The target was a bacterial GNAT family acetyltransferase: MWHACGLTRPWNDPRADLDQARAGATSTVLVARRAGVVVGTVMAGVDGHRGWVYYLGVQPGEQGRGLGSALLRAAEAWLGAHGARKVQLMVRTGNPVSGFYAGHGYAVQDCLVLGRWLEPAAG

The starting binder was a nanobody of 124 residues: QVQLQESGGGLVQPGGSLRLSCAASGFTSSIVYSSWVRQAPGEGREWVSDIYDSTGRTFYADSVKGRFTIARDNVKNTLYLLMDSLKSDDTAVYYCARYSLSREGNTHYLDIHWGQGTQVTVSS

A model of the two together, with the target as the first chain:
């Protein structure tokens, strides 16, 4: 079932996460520009074990030109340069964008994503 | 100023070979990702191959896998596409894209540069 399991954070070693925080920047925002004009963005982060991609977005006028693919591949390149050997992301259940990622070699992982709020929702 | 010059296109018979080149100049930041994209007459652009400059890993569209090879020469700052066993379906304008990465504070900027294209025509 494609929607039952998104990408997960892997088993984390707390010491590894602490060591990575001491070693410096573990995330970045990549901003795509054409002739100085921002045309898309993506966020990437390394959690000491896996690479993660968040918030991939392109301007409407740039859709259909492969910019989303280019941003995704650039985020993957940044992650590889920062020690990640695997990249993961989460897609909300029922979001049709999952086909885009499948076309780029992303596969559903056989796991559940479980979450808990550590504080009341801001609001 | 950043320039990408593509060359090596031309007319070739089916089964023939070509080597496309994309020479880069004027880059002041590291090139981190490069790709070849093609556009056949009356069609949209189709991704052909890419390379992660930082790791050297390469990927290919199914339609060209086993026949095309992407490569680079970091000394000459040139990207290549080696095309073997060409078919009529490979007829297209081939575009080189190269992406440079710079940092300003905690933000990385990916600047996308395209060449003007080189025509490949495969016909008997």
């Amino acid at each position: 079932m494609w929607h039952a399991c998104g990408l997960t954070r892997p088993w984390n070693d707390p010491r590894a996460d602490l060591d990575q925080a001491r070693a410096g920047a573990t995330s970045t925002v990549l901003v795509a520009r054409r002739a100085g004009v921002v045309v898309g963005t993506v966020m990437a982060g390394v959690d000491g074990h896996r690479g993660w991609v968040y918030y991939l977005g392109v301007q409407p006028g740039e859709q259909g030109r492969g910019l989303g693919s280019a941003l995704l591949r650039a985020a993957e390149a940044w992650l590889g340069a920062h020690g990640a050997r695997k990249v993961q992301l989460m897609v909300r259940t029922g979001n049709p964008v999952s086909g885009f990622y499948a076309g780029h070699g992303y596969a559903v992982q056989d796991c559940l994503v479980l979450g808990r709020w550590l504080e009341p929702a801001a609001g | 100023q950043v320039q990408l010059q593509e060359s090596g296109g031309g007319l070739v018979q089916p089964g023939g070979s070509l080597r496309l080149s994309c020479a880069a100049s004027g880059f002041t930041s590291s090139i981190v990702y490069s790709s070849w994209v093609r556009q056949a007459p009356g069609e949209g652009r189709e991704w052909v191959s890419d390379i992660y400059d930082s790791t050297g890993r390469t990927f290919y569209a199914d339609s060209v896998k086993g026949r095309f090879t992407i490569a680079r020469d970091n000394v000459k700052n040139t990207l290549y596409l080696l095309m073997d066993s060409l078919k009529s379906d490979d007829t297209a304008v081939y575009y080189c894209a190269r992406y440079s990465l710079s940092r300003e504070g905690n933000t990385h900027y990916l600047d996308i540069h395209w060449g003007q294209g080189t025509q490949v025509t495969v016909s008997s």

The site considered here comprised a target strand, Thr28 to Arg33, and a helical face from Leu67 to Trp78, with neighbouring loops and helices. Numbering is sequential along each chain, not by an antibody scheme, and every edit was made in the binder. All structures and outcomes were computed predictions, not assay results. The starting nanobody could not be placed reliably on the target.

## Candidate 1: Leu110Lys

This edit put a positive charge in CDR3, replacing a leucine with no assignable contacts. Under Leu110Lys, the predicted interface became weaker, and the starting design was kept. The binder's placement remained uncertain, so no contact explained the loss.

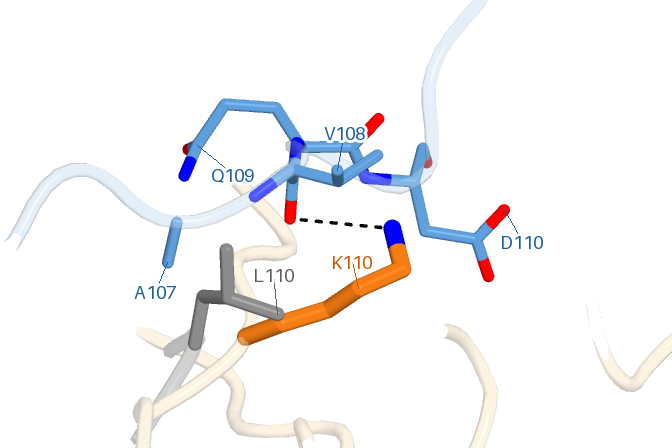
Leu110Lys near target Ala107 to Asp110, with the old binder laid onto the new pose (in close-ups, old side chains are gray, new ones orange and target residues blue). Only one of the repeated predictions is pictured each time, with dashes for its possible hydrogen bonds; a bond that most other predictions lack is treated as absent in the text.

## Candidate 2: Asp50Glu, His108Phe, Leu110Arg

These edits lengthened an acid in CDR2 and gave CDR3 a phenyl ring and a positive charge, all at positions without known partners. The predicted consequence was worse binding, and they were dropped. No dependable pose emerged to show why.

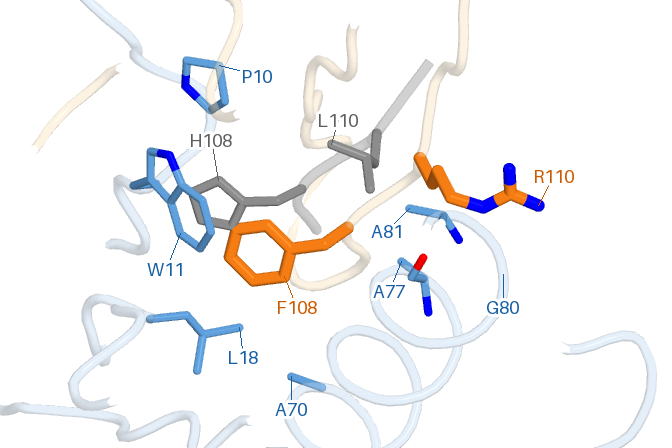
His108Phe and Leu110Arg with target residues including Trp11, Ala70 and Ala77, the old binder laid onto the new pose.

## Candidate 3: Tyr52Arg, Asn106Leu, Ile112Arg

Binder Tyr52 in CDR2 and Asn106 and Ile112 in CDR3 likewise had no established contacts. Swapping in two arginines and a leucine left a weaker predicted binder than the start. It too lacked a credible pose and was set aside.

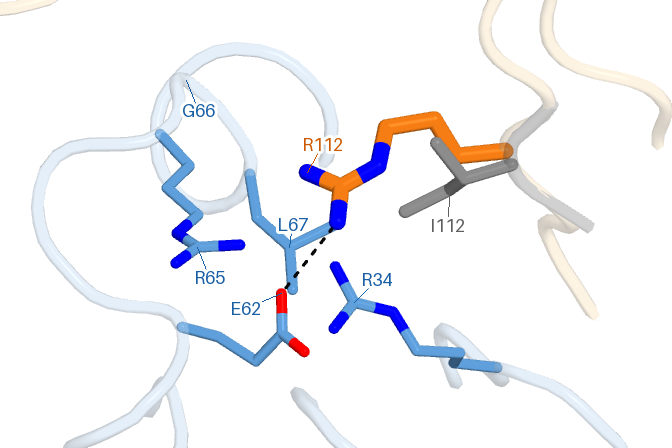
Ile112Arg with target Arg34, Glu62, Arg65 and Leu67, the old binder laid onto the new pose.

## Candidate 4: Leu110Phe

Binder Leu110, still without a defined partner, became a larger, aromatic residue. The variant showed poorer computed binding than the start and was discarded. Its placement was too doubtful to suggest a cause.

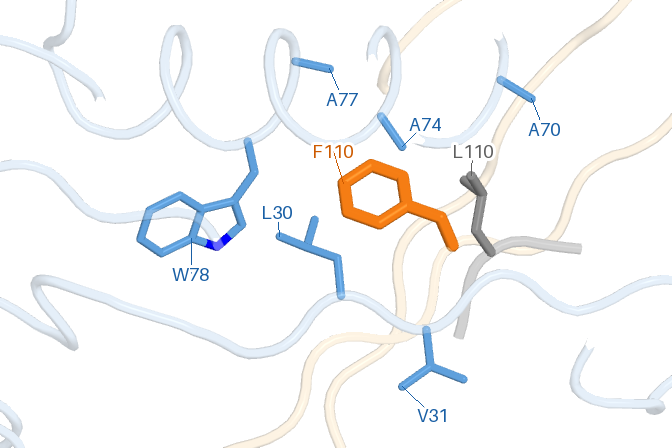
Leu110Phe with target Leu30, Val31, Ala74 and Trp78.

## Candidate 5: Tyr52Arg, His108Asn

Two binder rings with unknown contacts were replaced, by arginine in CDR2 and a small amide in CDR3. The pair registered as a predicted improvement on the start and was carried forward.

The binder now had a defined pose. Its Arg52 rested against target Ala77, while its Asn108 hydrogen-bonded to target Thr28 and paired backbone to backbone with Val31. CDR3 appeared to recognize the edge of the target strand, although neither edit could be credited alone.

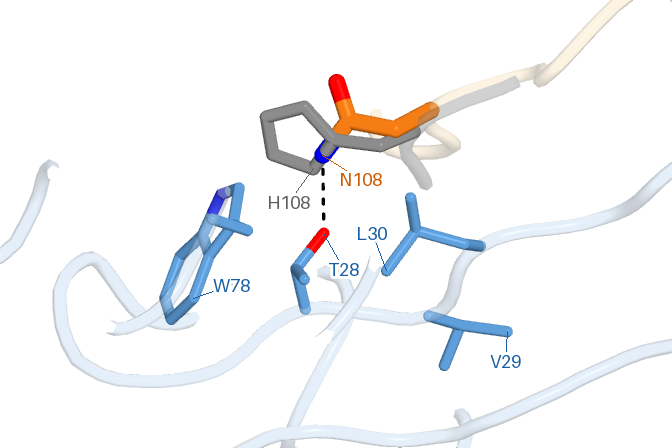
His108Asn with target Thr28, Val29, Leu30 and Trp78.

## Candidate 6: Asn106Tyr, Leu110Tyr

Tyrosines replaced two CDR3 residues. Asn106 had lain against target Arg22, and Leu110 had touched target Ala74 while bonding to the backbone of Val31 and Arg33. Under these edits the modelled interface weakened, so candidate 5 stood. The pose became unreliable, possibly because the bulky rings crowded the strand pairing.

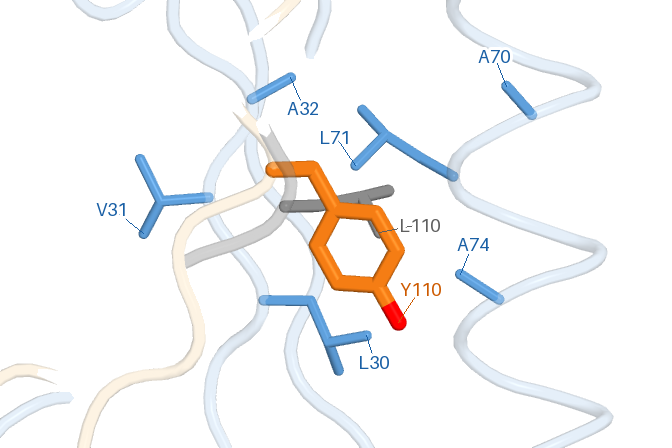
Leu110Tyr with target Val31, Ala70, Leu71 and Ala74.

## Candidate 7: Ser29Phe, Ser102Thr, Asn106His

Binder Ser29 in CDR1 had no persistent contact. In CDR3, Ser102 grazed target Arg33 and Asn106 lay against target Arg22. The three edits brought a large gain in predicted binding, making this the best design so far.

Binder His106 hydrogen-bonded to the backbone of target Gly24, and its own backbone bonded to target Thr28 and Val29. Binder Tyr33 gained a hydrogen bond to target Ala70, and framework Trp47 met target Arg73 and His104. Salt bridges from binder Glu104 and Asp111 to target Arg33 disappeared, as did Leu110's backbone bond to that arginine. Since binder Phe29 and Thr102 made no lasting contact, His106 was the likeliest contributor, but it was never tested alone.

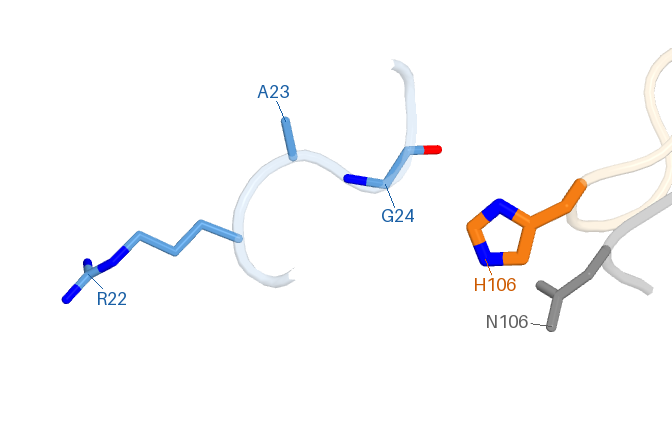
Asn106His with target Arg22, Ala23 and Gly24.

## Candidate 8: Arg52Ile, Asn108Leu

Two polar binder residues became hydrophobic. Arg52 had touched target Ala77, close to the like charge of Arg73. Asn108 had bonded to target Thr28 and the backbone of Val29 and Val31. With these swaps the binder ended up weaker in prediction, and candidate 7 was retained.

Binder Ile52 only brushed target Arg73. Leu108 kept the backbone pairing but exchanged its hydrogen bond to target Thr28 for packing against Thr28, Leu30 and Trp78. Relief of charge repulsion apparently did not repay the lost contacts.

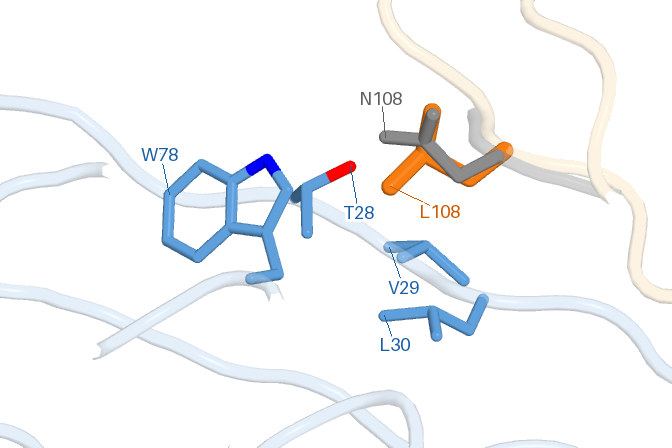
Asn108Leu with target Thr28, Val29, Leu30 and Trp78.

## Candidate 9: Tyr33Val

In CDR1, Tyr33 had hydrogen-bonded to the backbone of target Ala70 and leaned on Arg73 and Ala74. The valine variant showed better predicted binding and became the best design so far.

Binder Val33 still touched target Arg73, and binder Arg52 gained a salt bridge to target Glu76. The smaller side chain probably let the neighbouring loops settle differently against the helix, outweighing the loss of the hydrogen bond and some packing.

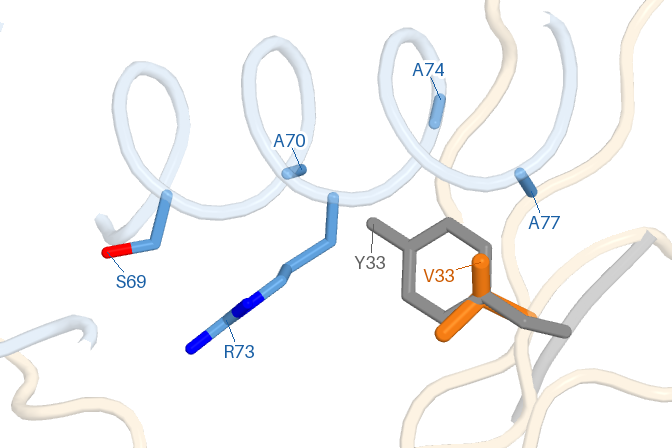
Tyr33Val with target Ala70, Arg73, Ala74 and Ala77.

## Candidate 10: Tyr99His

Tyr99 in CDR3 had rested on target Ala70 and Arg73. Histidine there marked a predicted regression from candidate 9 and was not kept. The smaller ring reached only Ala70, and binder Leu101 lost target Trp78, suggesting that tyrosine both covered the helix and supported its own loop.

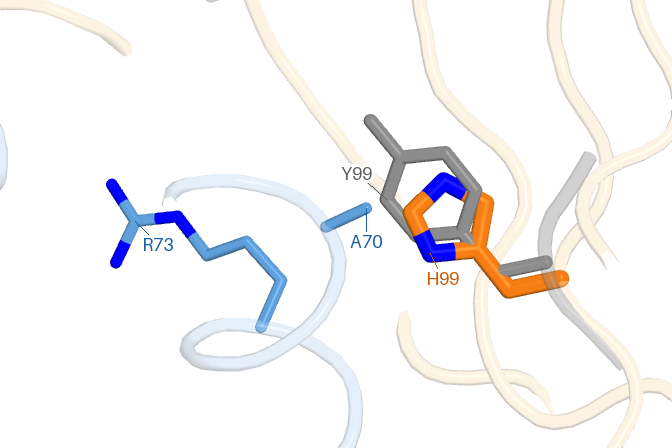
Tyr99His with target Ala70 and Arg73.

## Candidate 11: Asp50Met, Leu110Lys

Binder Asp50 had formed a salt bridge with target Arg73. Binder Leu110 had nestled against target Ala70 and Leu71 while pairing with the Val31 backbone. Under these edits the predicted interface became far weaker, and both were rejected.

No reliable pose survived. Methionine could not supply the counter-charge, and lysine brought charge to a nonpolar patch. Either could have been responsible.

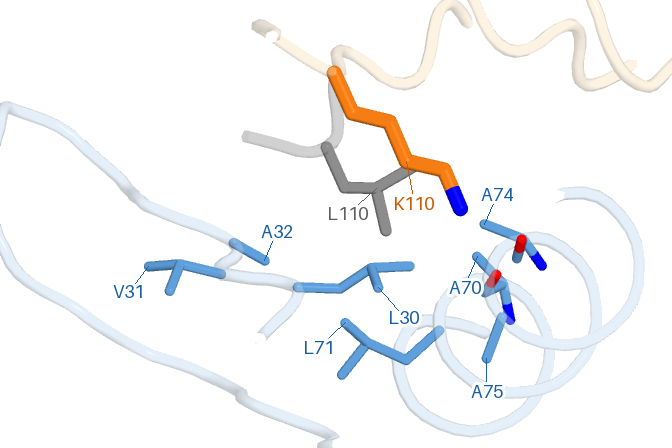
Leu110Lys with target Val31, Ala70 and Leu71, the variant laid onto the earlier design's pose.

## Candidate 12: Val33Glu

An acid replaced binder Val33, which had touched target Arg73. The consequence was much worse computed binding, so valine stayed.

Glu33 did form a salt bridge with target Arg73 and touched Ala70, but the pose shifted. Binder Val32 left target Ala77, framework Arg45 lost its backbone bond to target Gly64, and framework Trp47 moved from target Arg73 to Arg65 and Gly66. The new ion pair seemed to come at the expense of the wider fit.

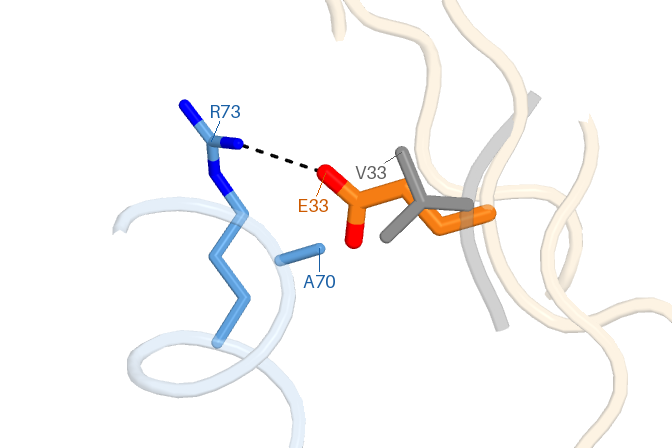
Val33Glu with target Ala70 and Arg73, the old binder laid onto the new pose.

## Candidate 13: Arg52Ala, Tyr109Leu

Binder Arg52 had bridged to target Glu76 and touched Ala77, while Tyr109 in CDR3 lay across target Val31 and Arg33. Swapping in the smaller residues gave a far weaker predicted binder, and candidate 9 stood.

Binder Ala52 made no steady contact, Leu109 retained only target Arg33, and the framework's bond to target Gly64 was lost. Reduced reach at both helix and strand was a plausible cause, though the edits were not separated.

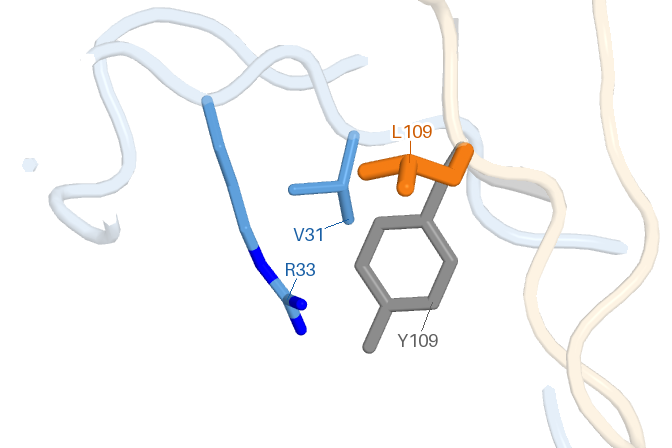
Tyr109Leu with target Val31 and Arg33.

## Candidate 14: Asp50Trp, Tyr99Val, Thr107Tyr

Binder Asp50 had paired with target Arg73, binder Tyr99 had covered Ala70 and Arg73, and Thr107 in CDR3 had touched target Val31. The variant showed far poorer predicted binding and was discarded.

It could not be placed with confidence. Stripping Arg73 of its acidic and aromatic partners was a likely cause, although added bulk at binder positions 50 and 107 may also have mattered.

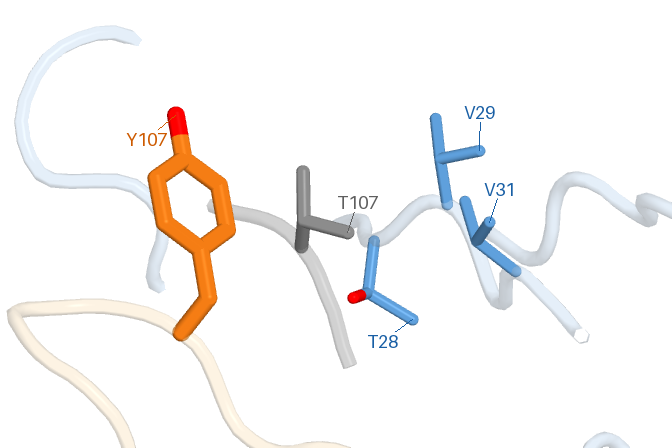
Thr107Tyr with target Thr28, Val29 and Val31, the variant laid onto the earlier design's pose.

## Candidate 15: Leu101Ser

Leu101 in CDR3 had sat against target Leu30 and Trp78. Serine counted as a computed step back from the best design so far and was dropped. It held no lasting contact, probably being too short and polar for this hydrophobic patch, and binder Val32 also lost target Ala77.

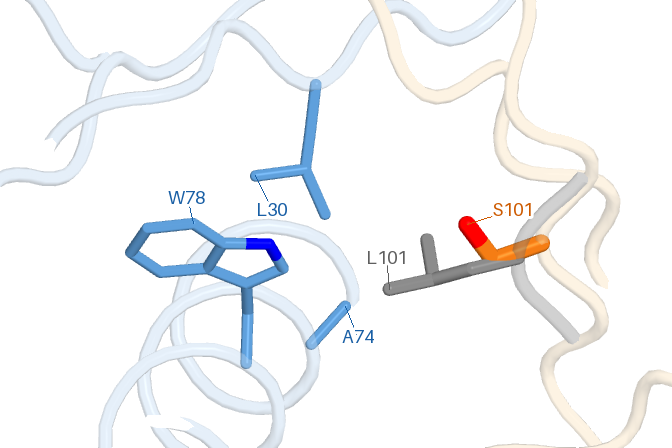
Leu101Ser with target Leu30, Ala74 and Trp78.

## Candidate 16: Thr107Ile, Asn108Ser

Binder Thr107 had touched target Val31, and binder Asn108 had bonded to target Thr28 and the strand backbone. Under these edits the predicted interface was about as strong as before, so candidate 9 remained.

Ile107 and Ser108 preserved those interactions, with the serine also touching target Leu30. A branched residue and a small polar one apparently did the same jobs as their predecessors.

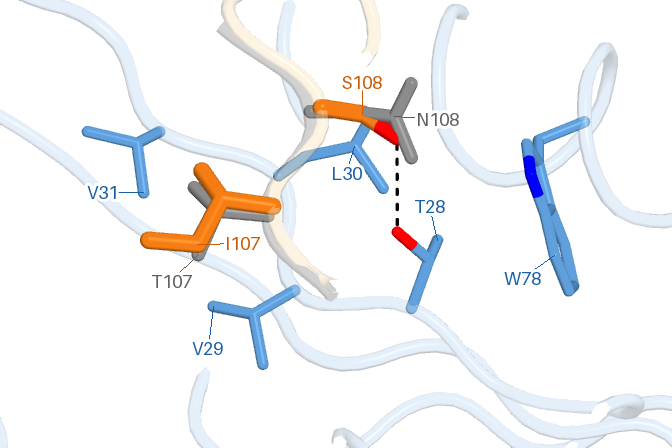
Thr107Ile and Asn108Ser with target Thr28 to Val31 and Trp78.

## Candidate 17: Asn108Glu, Tyr109Phe

Binder Asn108, the partner of target Thr28, became an acid, and binder Tyr109, lying over target Val31 and Arg33, lost its hydroxyl. Predicted binding held roughly level, and the edits were not adopted.

Glu108 kept the backbone pairing and hydrogen-bonded to target Trp78 instead of Thr28. Phe109 preserved the ring's contacts, suggesting that the hydroxyl was dispensable.

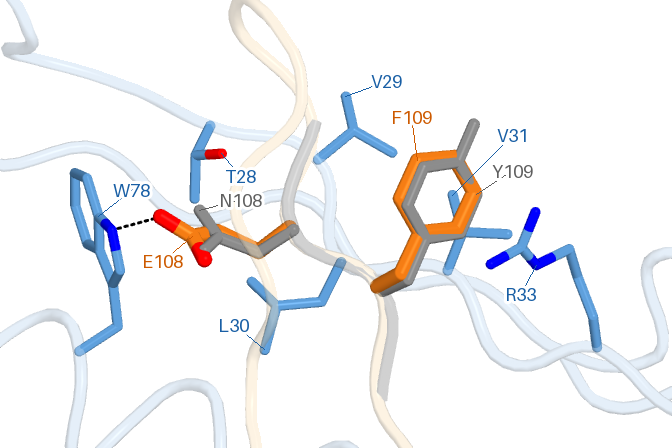
Asn108Glu and Tyr109Phe with target Thr28, Val31, Arg33 and Trp78.

## The final design and the target's preferences

Candidate 9 was the best overall, with far better predicted binding than the start and a confidently modelled interface. It carried Ser29Phe, Tyr33Val, Tyr52Arg, Ser102Thr, Asn106His and His108Asn.

Its sequence was: QVQLQESGGGLVQPGGSLRLSCAASGFTFSIVVSSWVRQAPGEGREWVSDIRDSTGRTFYADSVKGRFTIARDNVKNTLYLLMDSLKSDDTAVYYCARYSLTREGHTNYLDIHWGQGTQVTVSS

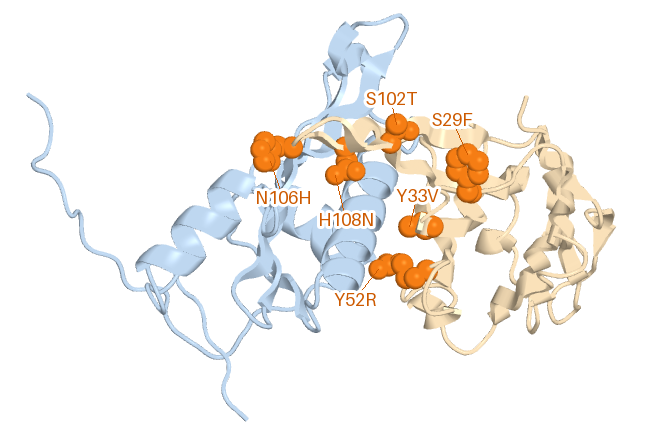
The final complex, with the target pale blue, the binder pale orange and side chains that differ from the start as orange spheres.

The predictions favored a binder that held strand and helix together. Along the strand, binder positions 106, 108 and 110 paired with the backbone of target Val29 and Val31. Histidine was the best-supported choice at binder position 106. Position 108 tolerated asparagine, serine or glutamate, all able to hydrogen-bond, with a branched residue at 107 and an aromatic ring at 109. Leucines at 101 and 110 covered nonpolar patches, and every candidate replacing either fared worse.

On the helix, the predictions favored surrounding target Arg73 with an acid at binder position 50, a compact valine at 33, and the rings of Trp47 and Tyr99. A long, positive side chain at binder position 52 reached target Glu76, while framework Arg45 bonded to the backbone of target Gly64. Several of these preferences rested only on combined edits or modelled contacts. The changes to avoid were shrinking binder residues 52, 99 or 101, removing the acid at 50, putting charge or aromatic bulk at 110, and adding an acid at 33, where a new salt bridge came with a displaced interface.